The target is an acyl-CoA thioesterase from Micrococcales, or possibly one domain of it.

Target sequence: MTADLTHVLTMWDGDEASRALGMEATVIEVDHAVVRMTVTAAMVNGHDIAHGGYLFTLADSTFALVCNSGGHPTVAAGADITFIAAARRGDVLVAQGWARASYGRSGLTDVTVTREADGAVIAEFRGRSRTLSSAPTRADEQL

Starting antibody Fv: VH: DVQLQESGPSLVKPSQTLSLTCSVTGDSVTRTAWSWIRKFPGNRLEYMGYVFDEDITSYNPSLKSRISITRDTSKNQYYLDLNSVTTEDTATYYCANLALDYWGQGTLVTVSA VL: DIVLTQSPATLSVTPGNSVSLSCRASQSVGSELHWYQQKSHESPRLLIKFASRLESGIPSRFSGSGSGTDFTLSINSVETEDFGMYFCQQHVGSTATFGGGTKLEIK

Co-folded model of the target and the binder:
Amino acid sequence: MTADLTHVLTMWDGDEASRALGMEATVIEVDHAVVRMTVTAAMVNGHDIAHGGYLFTLADSTFALVCNSGGHPTVAAGADITFIAAARRGDVLVAQGWARASYGRSGLTDVTVTREADGAVIAEFRGRSRTLSSAPTRADEQL
Amino acid sequence: DVQLQESGPSLVKPSQTLSLTCSVTGDSVTRTAWSWIRKFPGNRLEYMGYVFDEDITSYNPSLKSRISITRDTSKNQYYLDLNSVTTEDTATYYCANLALDYWGQGTLVTVSA
Amino acid sequence: DIVLTQSPATLSVTPGNSVSLSCRASQSVGSELHWYQQKSHESPRLLIKFASRLESGIPSRFSGSGSGTDFTLSINSVETEDFGMYFCQQHVGSTATFGGGTKLEIK
């Protein structure tokens, strides 16, 4: 049995933000995803360093793949990022995301962004997610 | 501008394999999952399946013993193989992306002796 | 599989009048129901996505409504270019399915 990844692939197909930034999903699995992105001239500041917003977007797109990999529409509820090292023009960044915890309709996903050439950690990200579904009625909850 | 173009034979004999190619321009075939759909005489549409890569495919259960959808990243193409065809497989075949918002022009395939 | 049942099968209308087309799903699809138009010798064209979101480039006389199992495509003041087949489609279940279609034709 292969996992039904249709939902997450449909979400990815429609993700114009990730497409515009040249992101490529190299792994899409239940609870795991890997996304690659090259730092372009349009992404850097005057010191030739990638703006943190692009690093956040890469991690966020990877987080979205992971938290939607279970087949249910799931949205971001919050996130934190820590910038550890600079990424520069021409660097290829690899974001690897893993589901860490699931509790009710909430989830935690960790994403580590590394530079492909030397494995240096660029950023660490934790996303908090909420799965969208019909809530039980109060009668259902009593049971 | 994403564009999709079907190609392949217009006539296939019963019991043979129907093989079609979709050429993708304006996007990489690796970017997303890609679909095959067919329209029978009488205007009934049937979703046949999609391919993302060698390990991630999805096929309509009614076809799963006969269908294979594959891709070739070096040619930027993906393919439909439908085995053991009968006259009931006569249809116009379309390629499309997974979300079905980009469609090829369609190619009529007739299955007859 | 989720069965989509469209009604009516054929709808005859005089240009300028308004029409509504129905699609009913055998089980809930939430808002993940999409509408397509197909004219003779053309490929299907997406009109409405996610029940009510008009696709870019589609005239505002088209609108969609509904959720769960009951969905409606409305065309306000039908124009001669609107005649053709209309299909609903979903991909919530294990495979995508289309409705049987409604033919919109001139009265």
């Amino acid at each position: 049995m292969t996992a039904d990844l249709t939902h997450v692939l449909t979400m990815w197909d429609g993700d114009e933000a990730s497409r515009a930034l040249g992101m490529e999903a190299t792994v899409i699995e239940v609870d795991h995803a890997v996304v690659r992105m090259t730092v372009t001239a349009a992404m850097v500041n005057g010191h030739d360093i990638a703006h943190g917003g692009y690093l956040f977007t890469l991690a966020d797109s990877t987080f979205a793949l992971v938290c939607n990999s279970g087949g249910h529409p799931t949205v971001a509820a919050g996130a934190d990022i820590t910038f550890i090292a600079a990424a520069r023009r021409g660097d290829v960044l690899v974001a690897q995301g893993w589901a860490r915890a699931s509790y009710g309709r909430s989830g935690l996903t960790d994403v580590t962004v590394t530079r492909e050439a030397d494995g240096a950690v660029i950023a660490e990200f934790r996303g908090r997610s909420r799965t969208l579904s019909s809530a039980p009625t109060r009668a259902d909850e009593q049971l | 501008d994403v564009q999709l173009q079907e190609s392949g034979p217009s006539l296939v004999k019963p019991s043979q394999t129907l093989s079609l190619t979709c050429s993708v321009t304006g996007d990489s075939v690796t970017r997303t999952a890609w679909s095959w759909i067919r329209k029978f005489p009488g205007n009934r549409l049937e979703y046949m399946g999609y391919v993302f890569d060698e390990d991630i495919t999805s096929y309509n259960p009614s076809l799963k013993s006969r269908i294979s959808i594959t891709r070739d990243t070096s040619k930027n193409q993906y393919y439909l193989d439908l085995n053991s065809v009968t006259t009931e497989d006569t249809a116009t075949y379309y390629c499309a992306n997974l979300a079905l918002d980009y469609w090829g022009q369609g190619t009529l395939v007739t299955v007859s002796a | 599989d989720i069965v989509l049942t469209q009604s009516p099968a054929t709808l005859s209308v005089t240009p300028g009048n308004s029409v509504s087309l129905s699609c009913r799903a055998s089980q809930s699809v939430g808002s993940e129901l999409h509408w397509y138009q197909q004219k003779s010798h053309e490929s299907p064209r997406l009109l409405i996505k996610f029940a009510s979101r008009l696709e870019s480039g589609i005239p505002s006389r088209f609108s969609g409504s509904g959720s769960g199992t009951d969905f409606t495509l409305s065309i306000n003041s039908v124009e001669t270019e609107d005649f053709g087949m209309y299909f609903c489609q979903q991909h919530v279940g294990s495979t995508a399915t289309f409705g049987g279609g409604t033919k919109l034709e001139i009265k």

The site lay near the target's N-terminus, taking in loop residues D4 and L5, a helical stretch from T6 to R19, and strand residues between E24 and I28. Antibody residues carry H: or L: for the heavy or light chain and are numbered sequentially along each; unprefixed residues are the target's. All structures and effects on binding came from computational prediction, and none was measured.

Each variant was compared with the baseline, the best design up to that point.

## Variant 1: H:I56G

The predicted effect of H:I56G was strongly negative. In CDR-H2, the isoleucine had rested against L5, and with glycine the complex could not be placed reliably. Removing the side chain probably uncovered that leucine and loosened the loop.

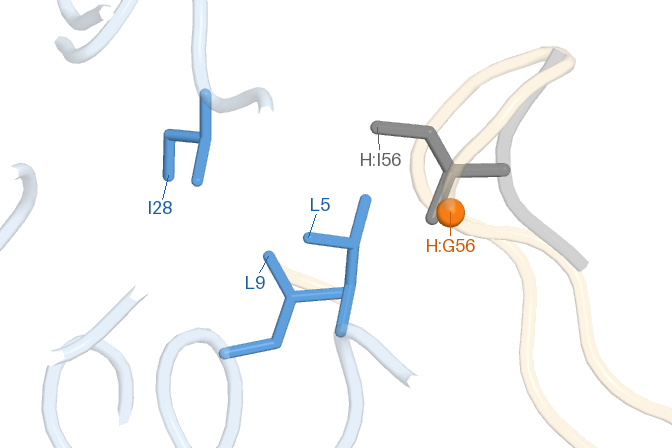
H:I56G near target L5, L9 and I28, with the old side chain gray, the new one orange and target residues blue. Here and below, any dashes link polar atoms that lie close in one sampled model; some don't hold up in repeat predictions, and the text doesn't count them.

## Variant 2: H:D55N and H:I56V

Together, H:D55N and H:I56V were expected to enhance affinity greatly. Valine kept the L5 contact, and nearby H:F52 added A25 to its partners, L9 and I28. Position 55 made no lasting contact either way. A smaller hydrophobe or the loss of a negative charge may have let CDR-H2 settle, but neither swap was tested alone. Both entered the baseline.

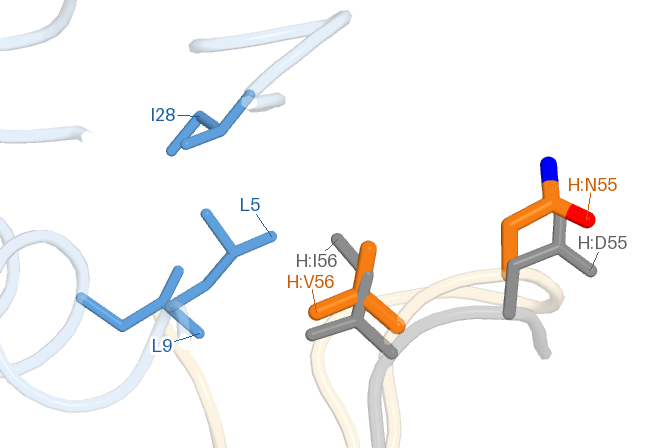
H:I56V and H:D55N, with target L5, L9 and I28.

## Variant 3: L:S94D

L:S94D was computed to be unfavorable. The CDR-L3 serine had only grazed D4 and T6, whereas aspartate put a negative charge beside D4. Repulsion was the likely cost.

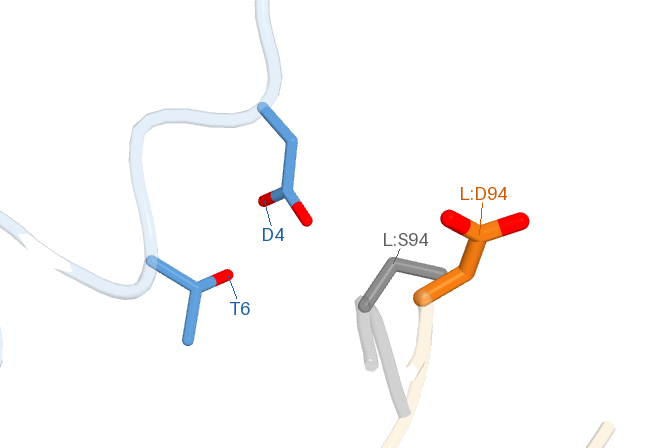
L:S94D beside target D4 and T6.

## Variant 4: H:T32Y

With H:T32Y, the modelled interaction became much weaker. This CDR-H1 threonine had nestled against D13 and hydrogen-bonded to it, and the tyrosine variant had no dependable pose. Tyrosine also offers a hydroxyl, but at the end of a ring that was probably too bulky here.

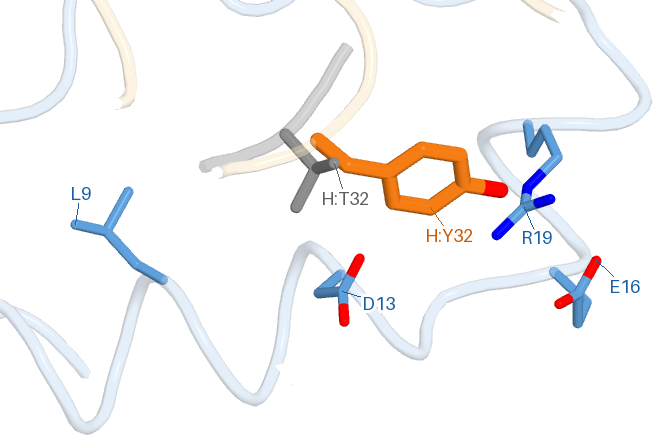
H:T32Y laid onto the earlier pose, with target L9, D13, E16 and R19.

## Variant 5: H:T32S and H:Y102I

Pairing H:T32S with H:Y102I had a large negative predicted effect and left the binding mode uncertain. Serine retained a hydroxyl but lacked the methyl that may have oriented threonine against D13. H:Y102, in CDR-H3, had no regular target contact, though it could have supported the loop, so either swap might have been responsible.

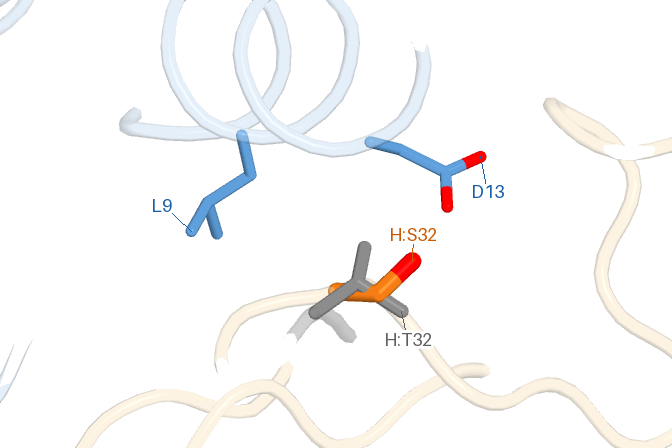
H:T32S laid onto the earlier pose, with target L9 and D13.

## Variant 6: L:H91Q

L:H91Q was expected to reduce affinity sharply. The CDR-L3 histidine had lain against T6, while glutamine merely brushed T10. A flat ring seemed to cover this part of the helix better than a flexible amide.

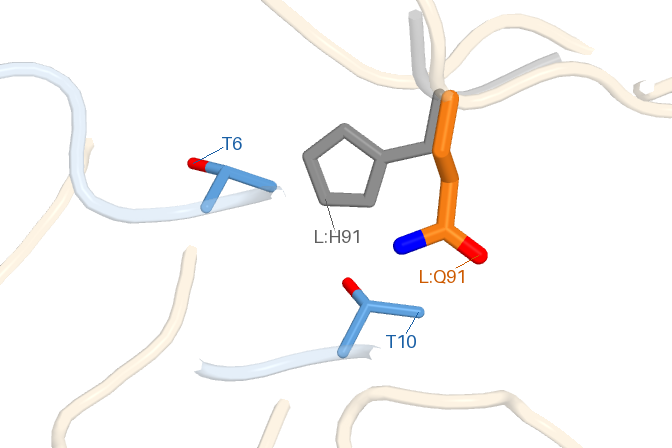
L:H91Q with target T6 and T10.

## Variant 7: H:L98I

The modelled interaction grew stronger with H:L98I, which joined the baseline. In CDR-H3, leucine had touched L9, T10 and D13. Isoleucine kept L9 and D13 but gave up T10, while H:A33 came into contact with L9. Branching closer to the backbone may have let the heavy chain fit more snugly around that target leucine.

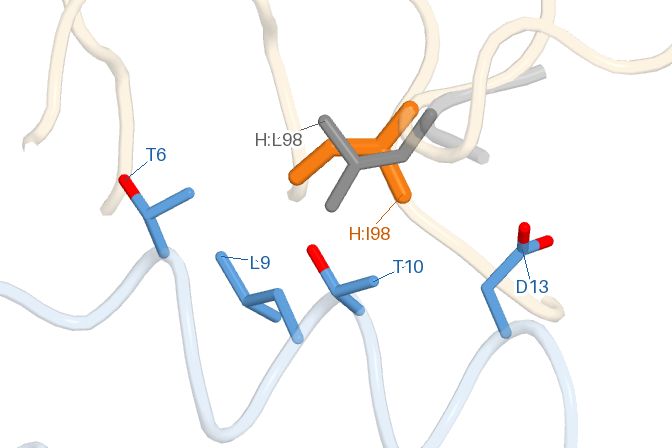
H:L98I with target T6, L9, T10 and D13.

## Variant 8: H:A33N and L:G93N

The combination of H:A33N and L:G93N was computed to be highly unfavorable, and no trustworthy pose emerged. The CDR-H1 alanine had met L9, and the CDR-L3 glycine had skimmed D4 and T6. Asparagine could have brought unwanted bulk and polarity against L9 or strained the light-chain loop; the two effects could not be separated.

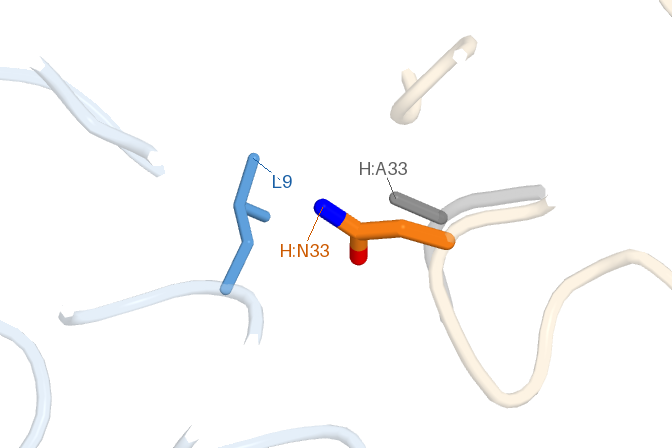
H:A33N laid onto the earlier pose, with target L9.

## Variant 9: H:F52M

For H:F52M, the predicted effect was strongly negative. Phenylalanine had spanned L9 on the helix and A25 and I28 on the strand, and with methionine the docking became uncertain. Hydrophobicity alone was apparently insufficient without the broad, rigid ring.

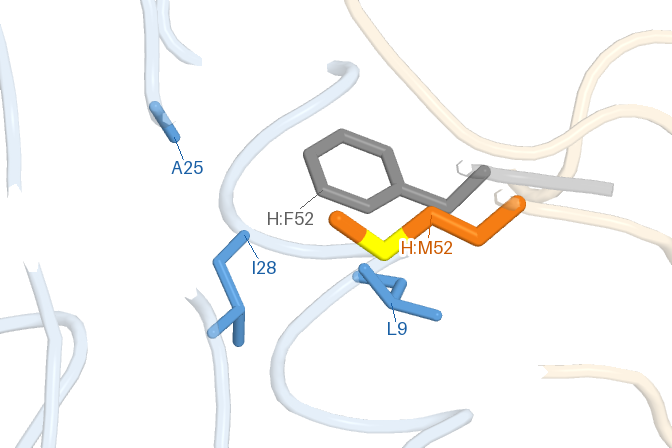
H:F52M with target L9, A25 and I28.

## Variant 10: H:R31N

H:R31N made the modelled interaction far weaker. The CDR-H1 arginine had formed a salt bridge with D13 and hydrogen-bonded to its backbone, while its own backbone bonded to W12. It had also leaned against R19 despite their like charges. The variant adopted a different pose, with asparagine touching and hydrogen-bonding to R128. Arginine's reach and charge probably helped hold the original orientation.

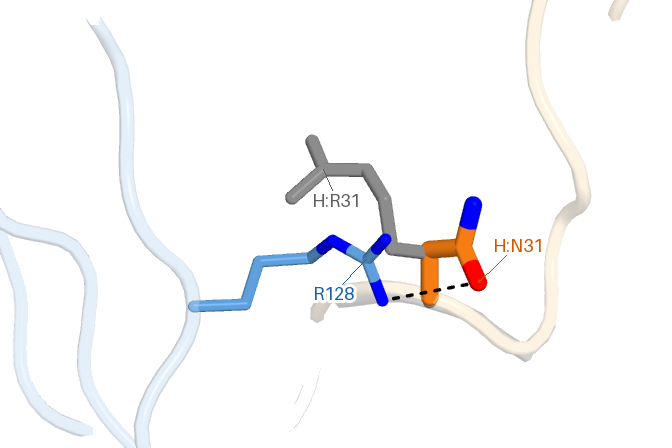
H:R31N with target R128, the old binder laid onto the new pose.

## Variant 11: H:T30I

A large loss of affinity was predicted for H:T30I. The CDR-H1 threonine had sat against E24, and the isoleucine variant could not be positioned with confidence. A larger, wholly nonpolar side chain may have suited the carboxylate poorly, though this contact hardly explained so large an effect.

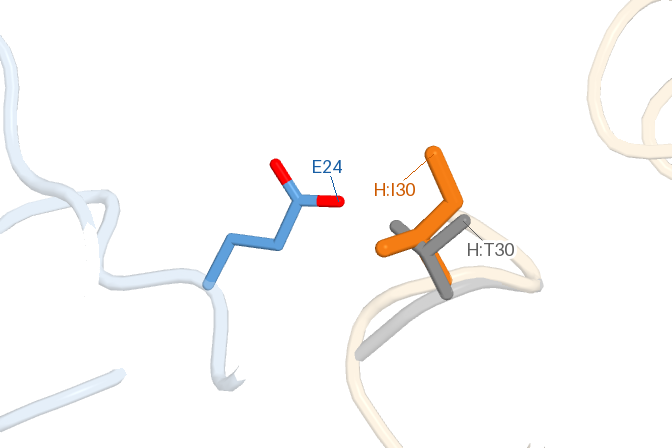
H:T30I laid onto the earlier pose, with target E24.

## Variant 12: H:T57I and H:A99N

H:T57I with H:A99N was computed to be favorable, and both swaps were carried forward. At position 99 in CDR-H3, alanine had offered only a backbone hydrogen bond to D13. Asparagine kept it, added hydrogen bonds to D13 and the T10 backbone, and fitted against both residues. H:I98 also gained contact with T10. Position 57 in CDR-H2 had no consistent target contact before or after, so the new amide was the likelier contributor, although it was never isolated.

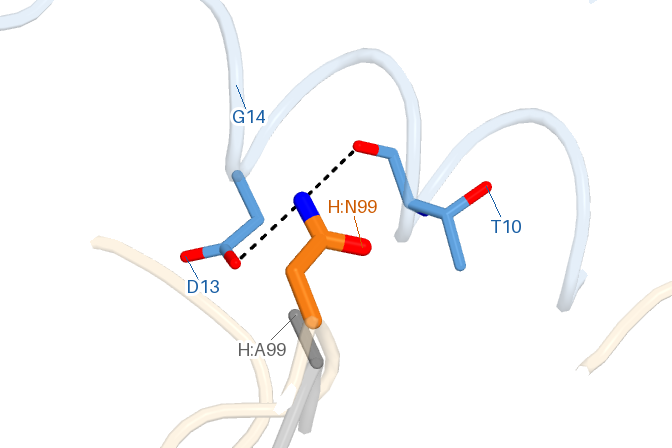
H:A99N with target T10, D13 and G14.

## Variant 13: H:I98P

H:I98P was expected to reduce affinity substantially. Proline still touched T10 and D13 but lost L9, which both leucine and isoleucine had reached. The H:T32 hydrogen bond to D13 also disappeared, as did the close packing of H:N99 against D13. Proline's constrained backbone may have distorted CDR-H3 and disturbed its neighbors.

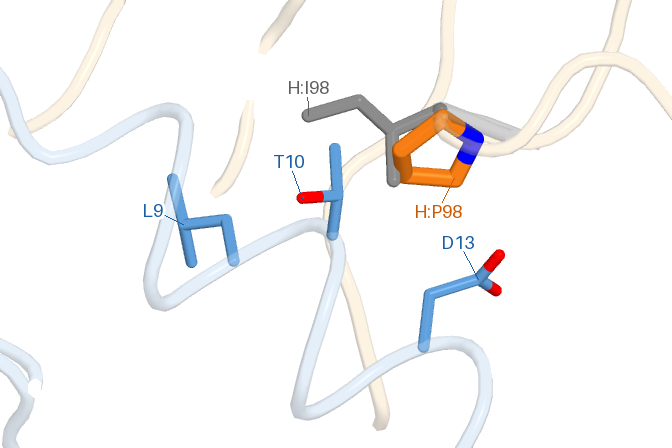
H:I98P with target L9, T10 and D13.

## Variant 14: H:F52S

The computed effect of H:F52S was very unfavorable. Serine retained L9 but lost A25 and I28, and the pose shifted. Together with the methionine result, this suggested that the patch needed a wide hydrophobic face linking helix and strand.

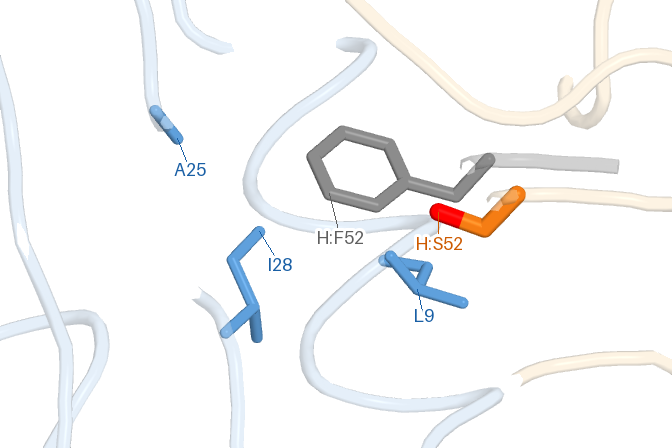
H:F52S with target L9, A25 and I28.

## Variant 15: L:G30Y and L:S31Q

L:G30Y and L:S31Q left predicted affinity essentially unchanged, so the baseline stood. Neither CDR-L1 position engaged the target persistently, even with the larger side chains, which presumably explained the tolerance.

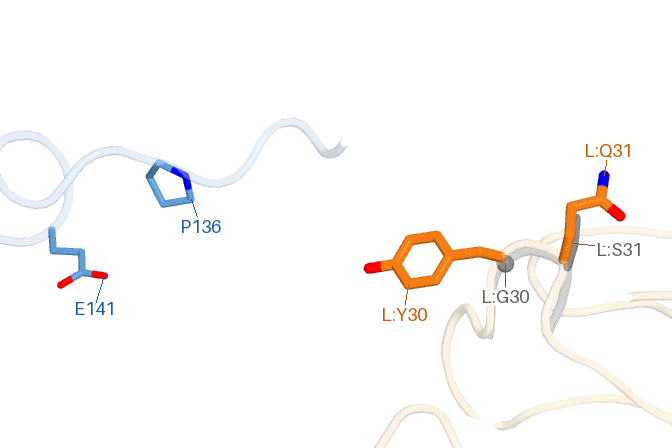
L:G30Y and L:S31Q, with target P136 and E141.

## Variant 16: H:N97L and L:S94T

The modelled interaction weakened with H:N97L and L:S94T. The CDR-H3 asparagine had pressed against D13 and hydrogen-bonded to it, whereas leucine, with no side-chain donor, scarcely reached it. Threonine at L:94 grazed D4 and T6 just as serine had. The lost hydrogen bond was the more plausible cause, though the swaps were only tested together.

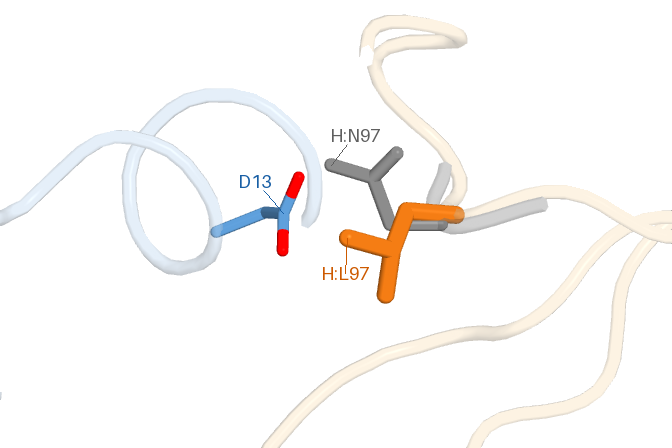
H:N97L with target D13.

## The final design and what the target wants

Variant 12 was the best design, carrying H:D55N, H:I56V, H:T57I, H:L98I and H:A99N. Its interface was confidently modelled, and its predicted binding was much stronger than that of the starting antibody.

Final sequence: VH: DVQLQESGPSLVKPSQTLSLTCSVTGDSVTRTAWSWIRKFPGNRLEYMGYVFDENVISYNPSLKSRISITRDTSKNQYYLDLNSVTTEDTATYYCANINLDYWGQGTLVTVSA VL: DIVLTQSPATLSVTPGNSVSLSCRASQSVGSELHWYQQKSHESPRLLIKFASRLESGIPSRFSGSGSGTDFTLSINSVETEDFGMYFCQQHVGSTATFGGGTKLEIK

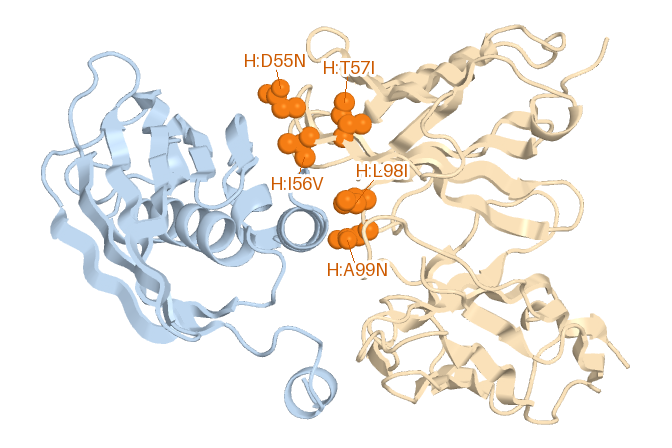
The final complex, with the target pale blue, the binder pale orange and side chains that differ from the start as orange spheres.

The predictions favored surrounding D13 with a positive charge and compact hydrogen-bond donors: H:R31, H:T32, H:N97 and H:N99. On the adjoining hydrophobic surface, they favored an aromatic ring at H:52 across L9, A25 and I28, isoleucine at H:98 against L9, and a branched hydrophobe at H:56 over L5. The L:H91 ring was preferred to glutamine at T6. H:Y50 also covered T6 and L9, and H:D27 formed a salt bridge with R19, but neither was varied.

The same predictions argued against an acid at L:94 near D4, a bulky ring at H:32, isoleucine at H:30 and asparagine at H:31. They also disfavored glycine at H:56, proline at H:98, and methionine or serine at H:52. Overall, they favored modest changes that preserved the hydrophobic cover and added polar partners for D13.